The target was a DUF2653 family protein from Priestia.

Target sequence: MMEIKFNEQNVHDSVCEYIAYHEKNVSPYEVSVELCTDDFEEFYARVEFGGYEKTIYTKELIEAIHLNLVDKHNFDRNMLKTEVTFAEGEGIIAFVKVERGLSLVK

Starting minibinder: NNNYLEIKADLLGLKFLIEMGIDEDGYSHLLIDVDGEKVAKIRLKSFSQKDLEEIIENLAEVVKEIRKEKKQ

Predicted complex (target, then binder):
């Protein structure tokens, strides 16, 4: 079993890239991201770019993390299962479990 | 920016810790530890999930073979 850790900076940067990917003429560097959690342990991001504000929720946070792995590291998106969580002293982080695509058949 | 991903894997009783990043030329780089020992530093132009899995599998077999020979 393989598990990938996204620290808070990795999650933040994934959201910046995700916004730039989906928004016309937006650079990741002009995206401002605040990662948030509420009393129900739900995770979301408040995002600002080009005078616009938007909130993305856990589903979109996970999509941003998967986009990073798929686009930058050539992972198979169908093999990824992600949990976003809060870790004291580390902030809002994520763990991606990767289903093994290769078999030890031999 | 110091953006690397930390990967943990268990295979054949070995504990892998891998730091994976992409440099400014687009090459993937891996720093691989097995059971707390640094065993490989790899730089690849083209890299995928399958390549990572094959690297882990091959290193696990090599480490197990080395340990088996030392036990004898």
């Amino acid at each position: 079993m393989m598990e990938i850790k996204f620290n808070e900076q990795n999650v933040h940067d994934s959201v910046c890239e995700y916004i730039a990917y989906h928004e016309k003429n937006v650079s990741p560097y002009e995206v401002s991201v605040e990662l948030c959690t509420d009393d129900f342990e739900e995770f979301y991001a408040r995002v600002e770019f080009g005078g616009y504000e938007k909130t993305i929720y856990t589903k979109e946070l996970i999509e941003a993390i998967h986009l990073n792995l798929v686009d930058k590291h050539n992972f198979d998106r169908n093999m990824l299962k992600t949990e976003v969580t809060f870790a004291e002293g580390e902030g809002i982080i994520a763990f991606v479990k990767v289903e093994r695509g290769l078999s030890l058949v031999k | 920016n110091n953006n690397y991903l930390e990967i943990k894997a268990d295979l054949l009783g070995l504990k892998f810790l891998i730091e994976m990043g992409i440099d400014e030329d687009g090459y993937s780089h891996l720093l691989i530890d097995v059971d707390g020992e640094k065993v490989a530093k790899i730089r690849l132009k083209s890299f995928s999930q399958k390549d990572l899995e094959e690297i882990i599998e091959n290193l696990a077999e090599v480490v197990k073979e080395i340990r088996k020979e030392k036990k004898q």

All structures and outcomes here came from computational prediction, and none was measured in an experiment.

## Candidate 1

L5D/S48E was predicted to bind far worse than the starting design. Leu5, on the binder's first strand, had packed against target Ile4, Phe6, Asn10 and His73, whereas Asp5 kept no stable contact. Loop residue Glu48 lay more closely against target His73 and Asn74 than serine had, but the pose shifted, and binder Leu14 and Phe16 now paired with the target's backbone. A charge in a largely nonpolar site probably disrupted the original strand pairing.

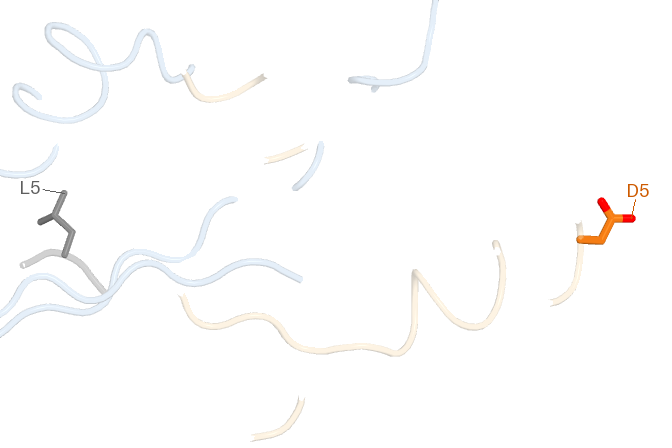
L5D, with the old binder laid onto the new pose and no target residue near enough to draw; close-ups show old side chains in gray, new ones in orange and target residues in blue. Here and below, any dashes link polar atoms that lie close in one sampled model; the description keeps to bonds found in a majority of the models.

## Candidate 2

K38L/E53V/E54K left computed binding about the same. Binder positions 38 and 54 had no lasting target contact before or after. On the first helix, Val53 packed against target Leu102 as glutamate had, suggesting that this contact needed no charge.

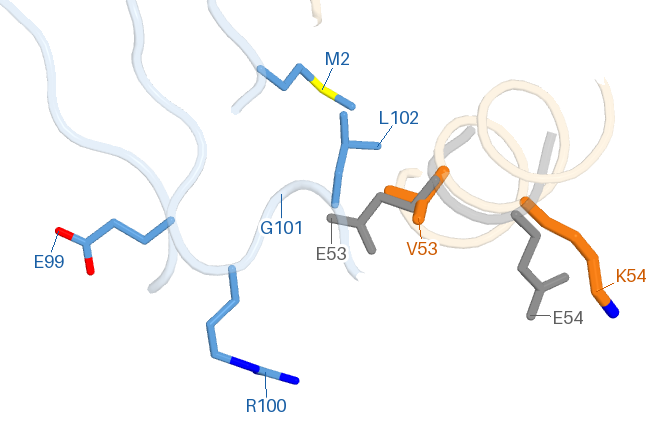
E53V/E54K with target Met2 and Glu99 to Leu102.

## Candidate 3

The calculation strongly disfavored I7Y/Q49L/L52M, which could not be placed reliably on the target. Binder Ile7 had rested on target Met2 and Ile4, and Leu52 on Met2. Gln49, in the helix, had packed against target Phe75 and Val98 and hydrogen-bonded to the backbone of Asn74, Asp76 and Glu99. Crowding by tyrosine or loss of the glutamine amide could each explain the result.

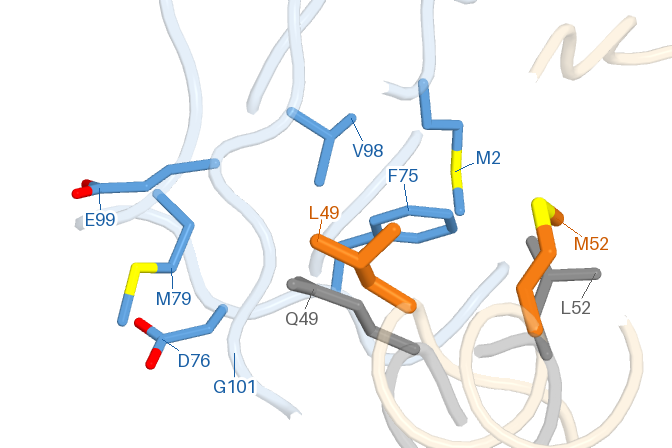
Q49L/L52M laid onto the earlier pose, with target Met2, Phe75, Asp76, Val98 and Glu99.

## Candidate 4

For K8T/I22L/S46N the predicted effect was positive, and this became the best design so far. Binder Thr8 kept the backbone hydrogen bond to target Glu3, and threonine's preference for strands may have steadied the pairing. On the second strand, Leu22 retained target Lys72 but lost His73, while loop position 46 stayed clear of the target. Binder Glu53 also gained a salt bridge to target Arg100. No single edit could be credited.

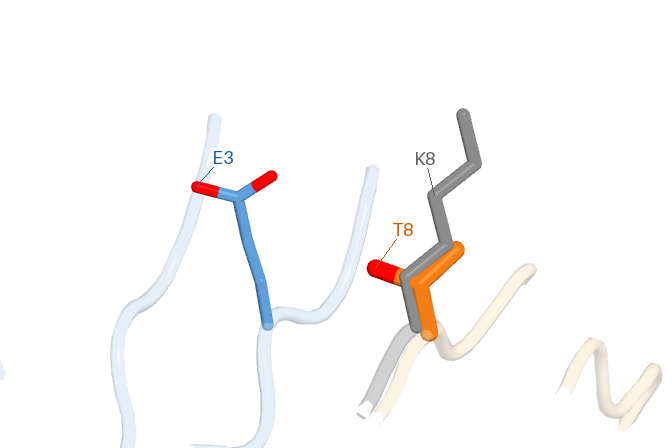
K8T with target Glu3.

## Candidate 5

With L52Q/I56K, computed binding went down sharply and no dependable binding mode emerged. In the binder's helix, Leu52 had packed against target Met2, and Ile56 had grazed Met2 and Leu102. Polar and charged replacements probably suited this greasy surface poorly and may also have loosened the binder's own core.

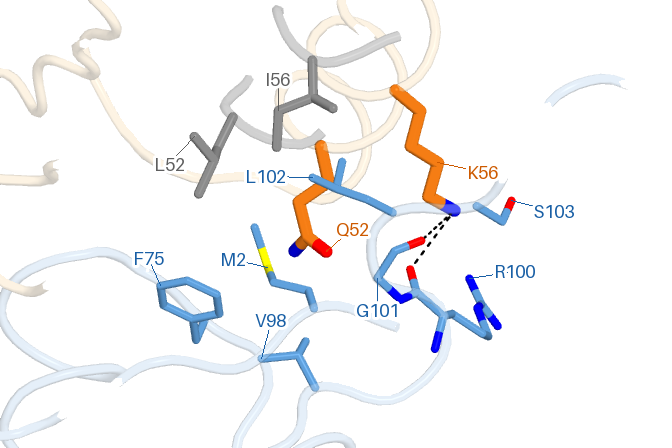
L52Q/I56K with target Met2, Phe75, Val98 and Leu102.

## Candidate 6

E6S/L22F/E53D was expected to hurt binding considerably. Binder Ser6 preserved the backbone bond to target Lys5, and Phe22 reached His73 as well as Lys72. The shorter Asp53 lay against target Gly101 and Leu102 without the Arg100 salt bridge, and binder Gln49 lost its backbone bond to target Asn74. Aspartate's poor fit in helices or phenylalanine's bulk may have disturbed the start of the helix.

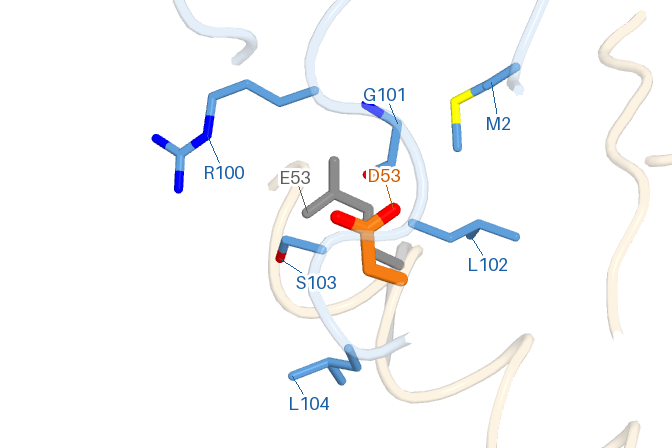
E53D with target Met2 and Arg100 to Leu104.

## Candidate 7

N3H/L12R/M20Y was predicted to bind much worse than the best design so far. On the second strand, Tyr20 hydrogen-bonded to target His73 but gave up methionine's packing on Phe75. In the binder's loops, Arg12 only brushed target Leu104, which leucine had packed against, and His3 remained peripheral. The Arg100 salt bridge also disappeared. The new hydrogen bond apparently did not offset these changes.

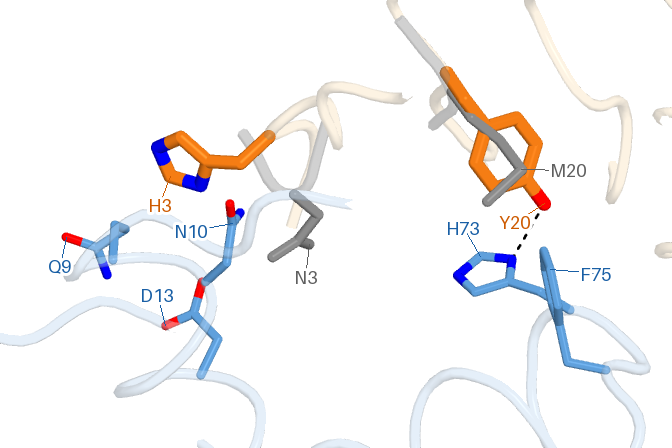
N3H/M20Y with target Gln9, Asn10, Asp13, His73 and Phe75.

## Candidate 8

The calculation favored Y4P/M20L, which was carried forward on top of K8T/I22L/S46N. Pro4, in the binder's opening loop, lost the backbone bond to target Asn10, but binder Asn3 took it over. Leu20 kept target His73 and released Phe75, which binder Leu52 now contacted. Proline may have stiffened the loop, or leucine improved the packing. The Arg100 salt bridge was lost here too, so it seemed dispensable.

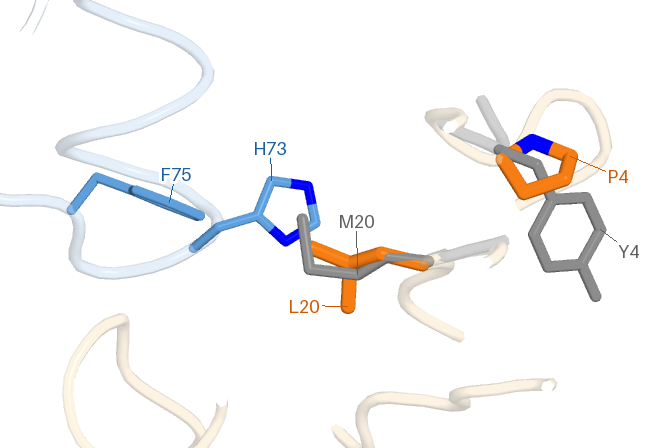
Y4P/M20L with target His73 and Phe75.

## Candidate 9

L11V/E53V made no clear difference to predicted binding. At the end of the binder's first strand, the smaller Val11 kept target Leu102 but lost Leu104. Binder Val53 touched target Gly101 and Leu102, and binder Glu57 also settled against Leu102, perhaps compensating.

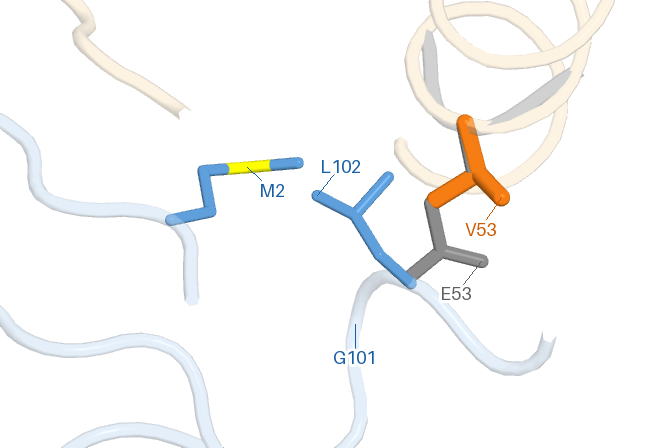
E53V with target Met2, Gly101 and Leu102.

## Candidate 10

The predicted effect of G21E/D25E/E53V was neutral. Binder strand position 21 only skimmed target His73 as either residue, and loop position 25 made no persistent contact. Val53 moved from target Leu102 to Gly101, suggesting that its exact partner mattered little.

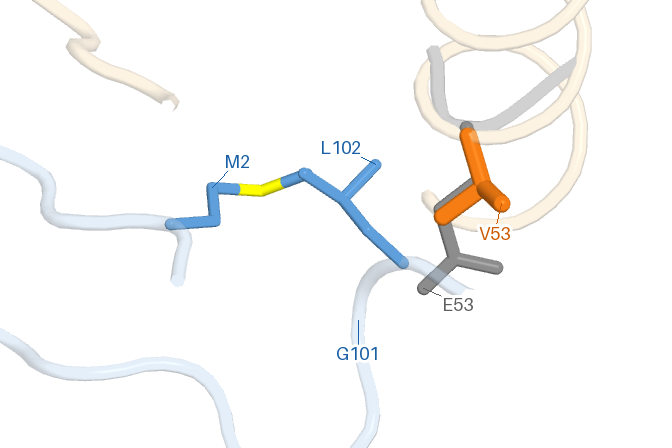
E53V beside target Met2, Gly101 and Leu102.

## Candidate 11

D25E/N58T/E69K was expected neither to help nor to hurt. None of these binder positions, one in a loop and two in the helix, engaged the target before or after, which probably explained why even a charge reversal was tolerated.

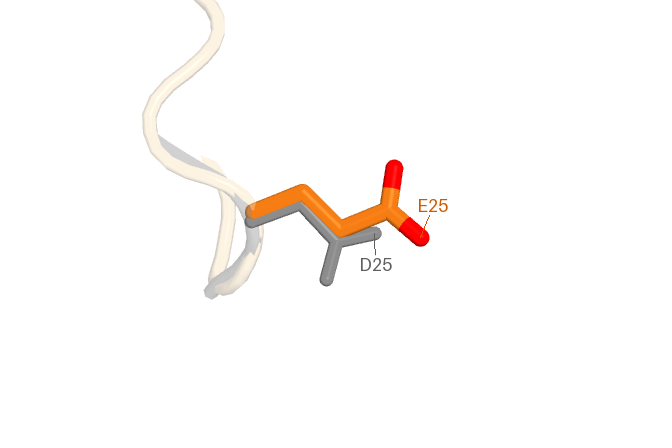
D25E, with no target residue near enough to draw.

## Candidate 12

Computed binding held roughly steady with E53V/K71A. Valine again replaced glutamate against target Leu102, and binder position 71, near the chain's end, made no stable target contact as lysine or alanine.

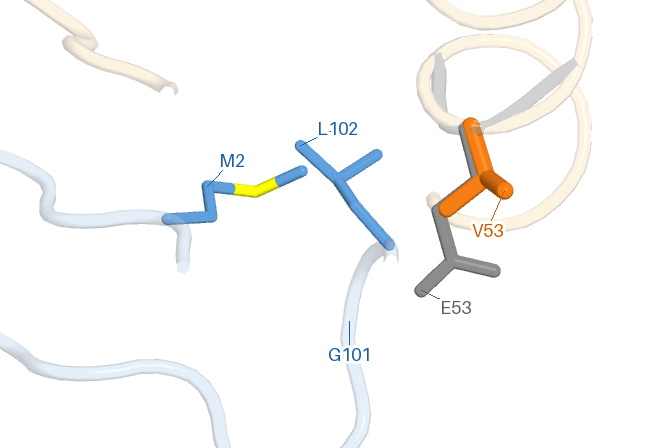
E53V near target Met2, Gly101 and Leu102.

## Candidate 13

For L5Q/I7L/S48D the predicted effect was strongly negative, and the binder's placement became uncertain. Binder Leu5 had packed against target Ile4, Phe6 and Asn10, and Ile7 against Met2 and Ile4, while Ser48 had been marginal. As in candidate 1, a polar residue at 5 probably removed a hydrophobic anchor. However, both candidates also made position 48 acidic, and Leu7 altered the strand's side-chain shape.

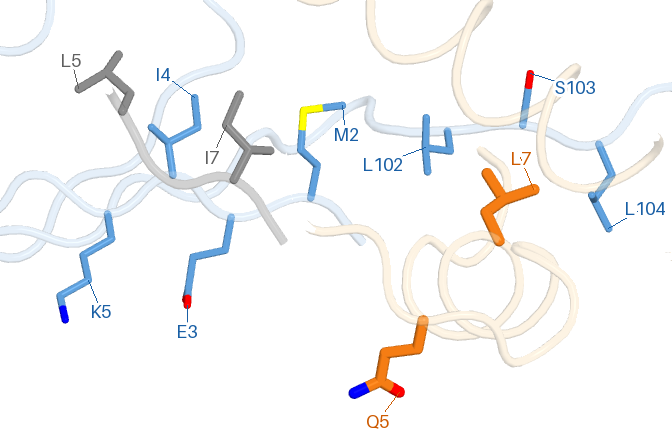
L5Q/I7L laid onto the earlier pose, with target Met2 to Lys5 and Leu102 to Leu104.

## Candidate 14

L11V/E53V/E61I was predicted to bind about as well as the best design so far. Binder Val11 kept both target Leu102 and Leu104, and Val53 met Gly101 and Leu102. Further along the helix, Ile61 added a contact with target Leu104, but extra nonpolar packing on this loop brought no evident gain.

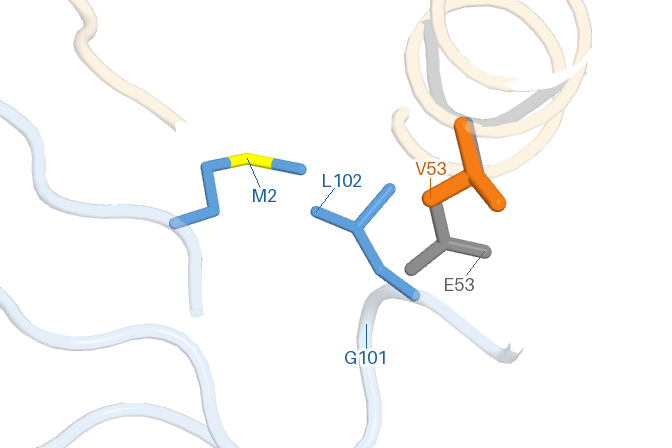
E53V alongside target Met2, Gly101 and Leu102.

## Candidate 15

Computed binding went down with F47W/E57L. In the loop before the binder's helix, Trp47 preserved phenylalanine's packing on target His73 and its backbone bond to Asn74. Leu57 lost glutamate's hydrogen bonds to target Ser103 and only grazed Leu104. Either that loss or a poorer fit of the larger ring could have been responsible.

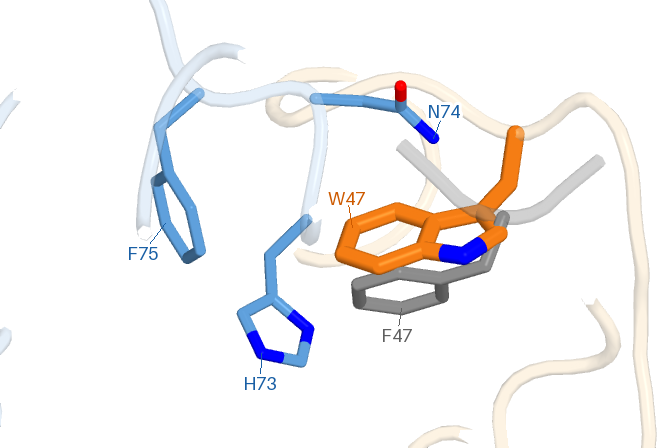
F47W with target His73, Asn74 and Phe75.

## Candidate 16

The calculation neither favored nor disfavored L11Y/E53S/E57N. Binder Tyr11 kept only target Leu104, Ser53 left Leu102, and Asn57 made no lasting contact, while binder Asn3 gained a hydrogen bond to target Asp13. The Ser103 bonds thus appeared expendable, hinting that candidate 15 suffered from Trp47 or from leucine itself at 57.

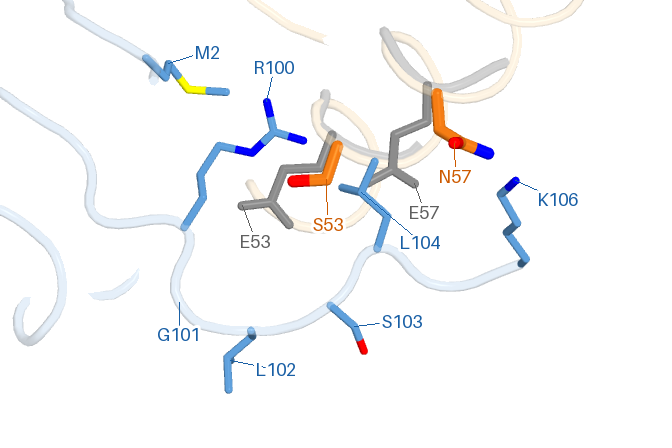
E53S/E57N with target Met2, Arg100 to Leu104 and Lys106.

## Final design and target preferences

The best design overall was candidate 8, carrying Y4P/K8T/M20L/I22L/S46N. It was predicted to bind far better than the start, with a confidently modelled interface.

Final sequence: NNNPLEITADLLGLKFLIELGLDEDGYSHLLIDVDGEKVAKIRLKNFSQKDLEEIIENLAEVVKEIRKEKKQ

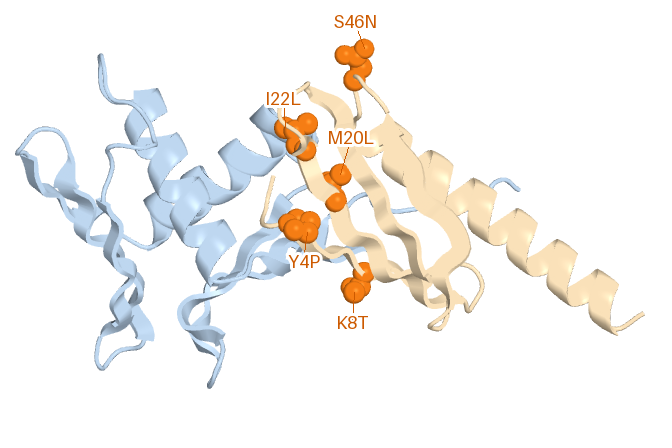
The final complex, with the target in pale blue, the binder in pale orange and side chains that differ from the start as orange spheres.

The predictions favored a binder strand paired with the target's first strand, through backbone bonds from positions 6, 8 and 10 to target Lys5, Glu3 and Met1. Aliphatic side chains supported it: binder Leu5 against target Ile4 and Phe6, Ile7 against Met2 and Ile4, and Leu52 and Ile56 against Met2, Phe75 and Leu102. Around target Lys72 to Asp76, they favored binder Leu20, Leu22, Phe47 and the hydrogen-bonding Gln49. The accompanying Pro4, Thr8 and Asn46 were never tested alone.

Disfavored candidates carried polar residues at binder positions 5, 52 or 56, larger aromatics at 7, 20, 22 or 47, acids at 48, leucine at 49 or 57, arginine at 12, or aspartate at 53, always alongside other edits. Binder contacts with target Arg100 to Leu104 were otherwise forgiving: positions 11, 53 and 57 accepted some replacements without predicted gain or loss, as did several positions away from the interface.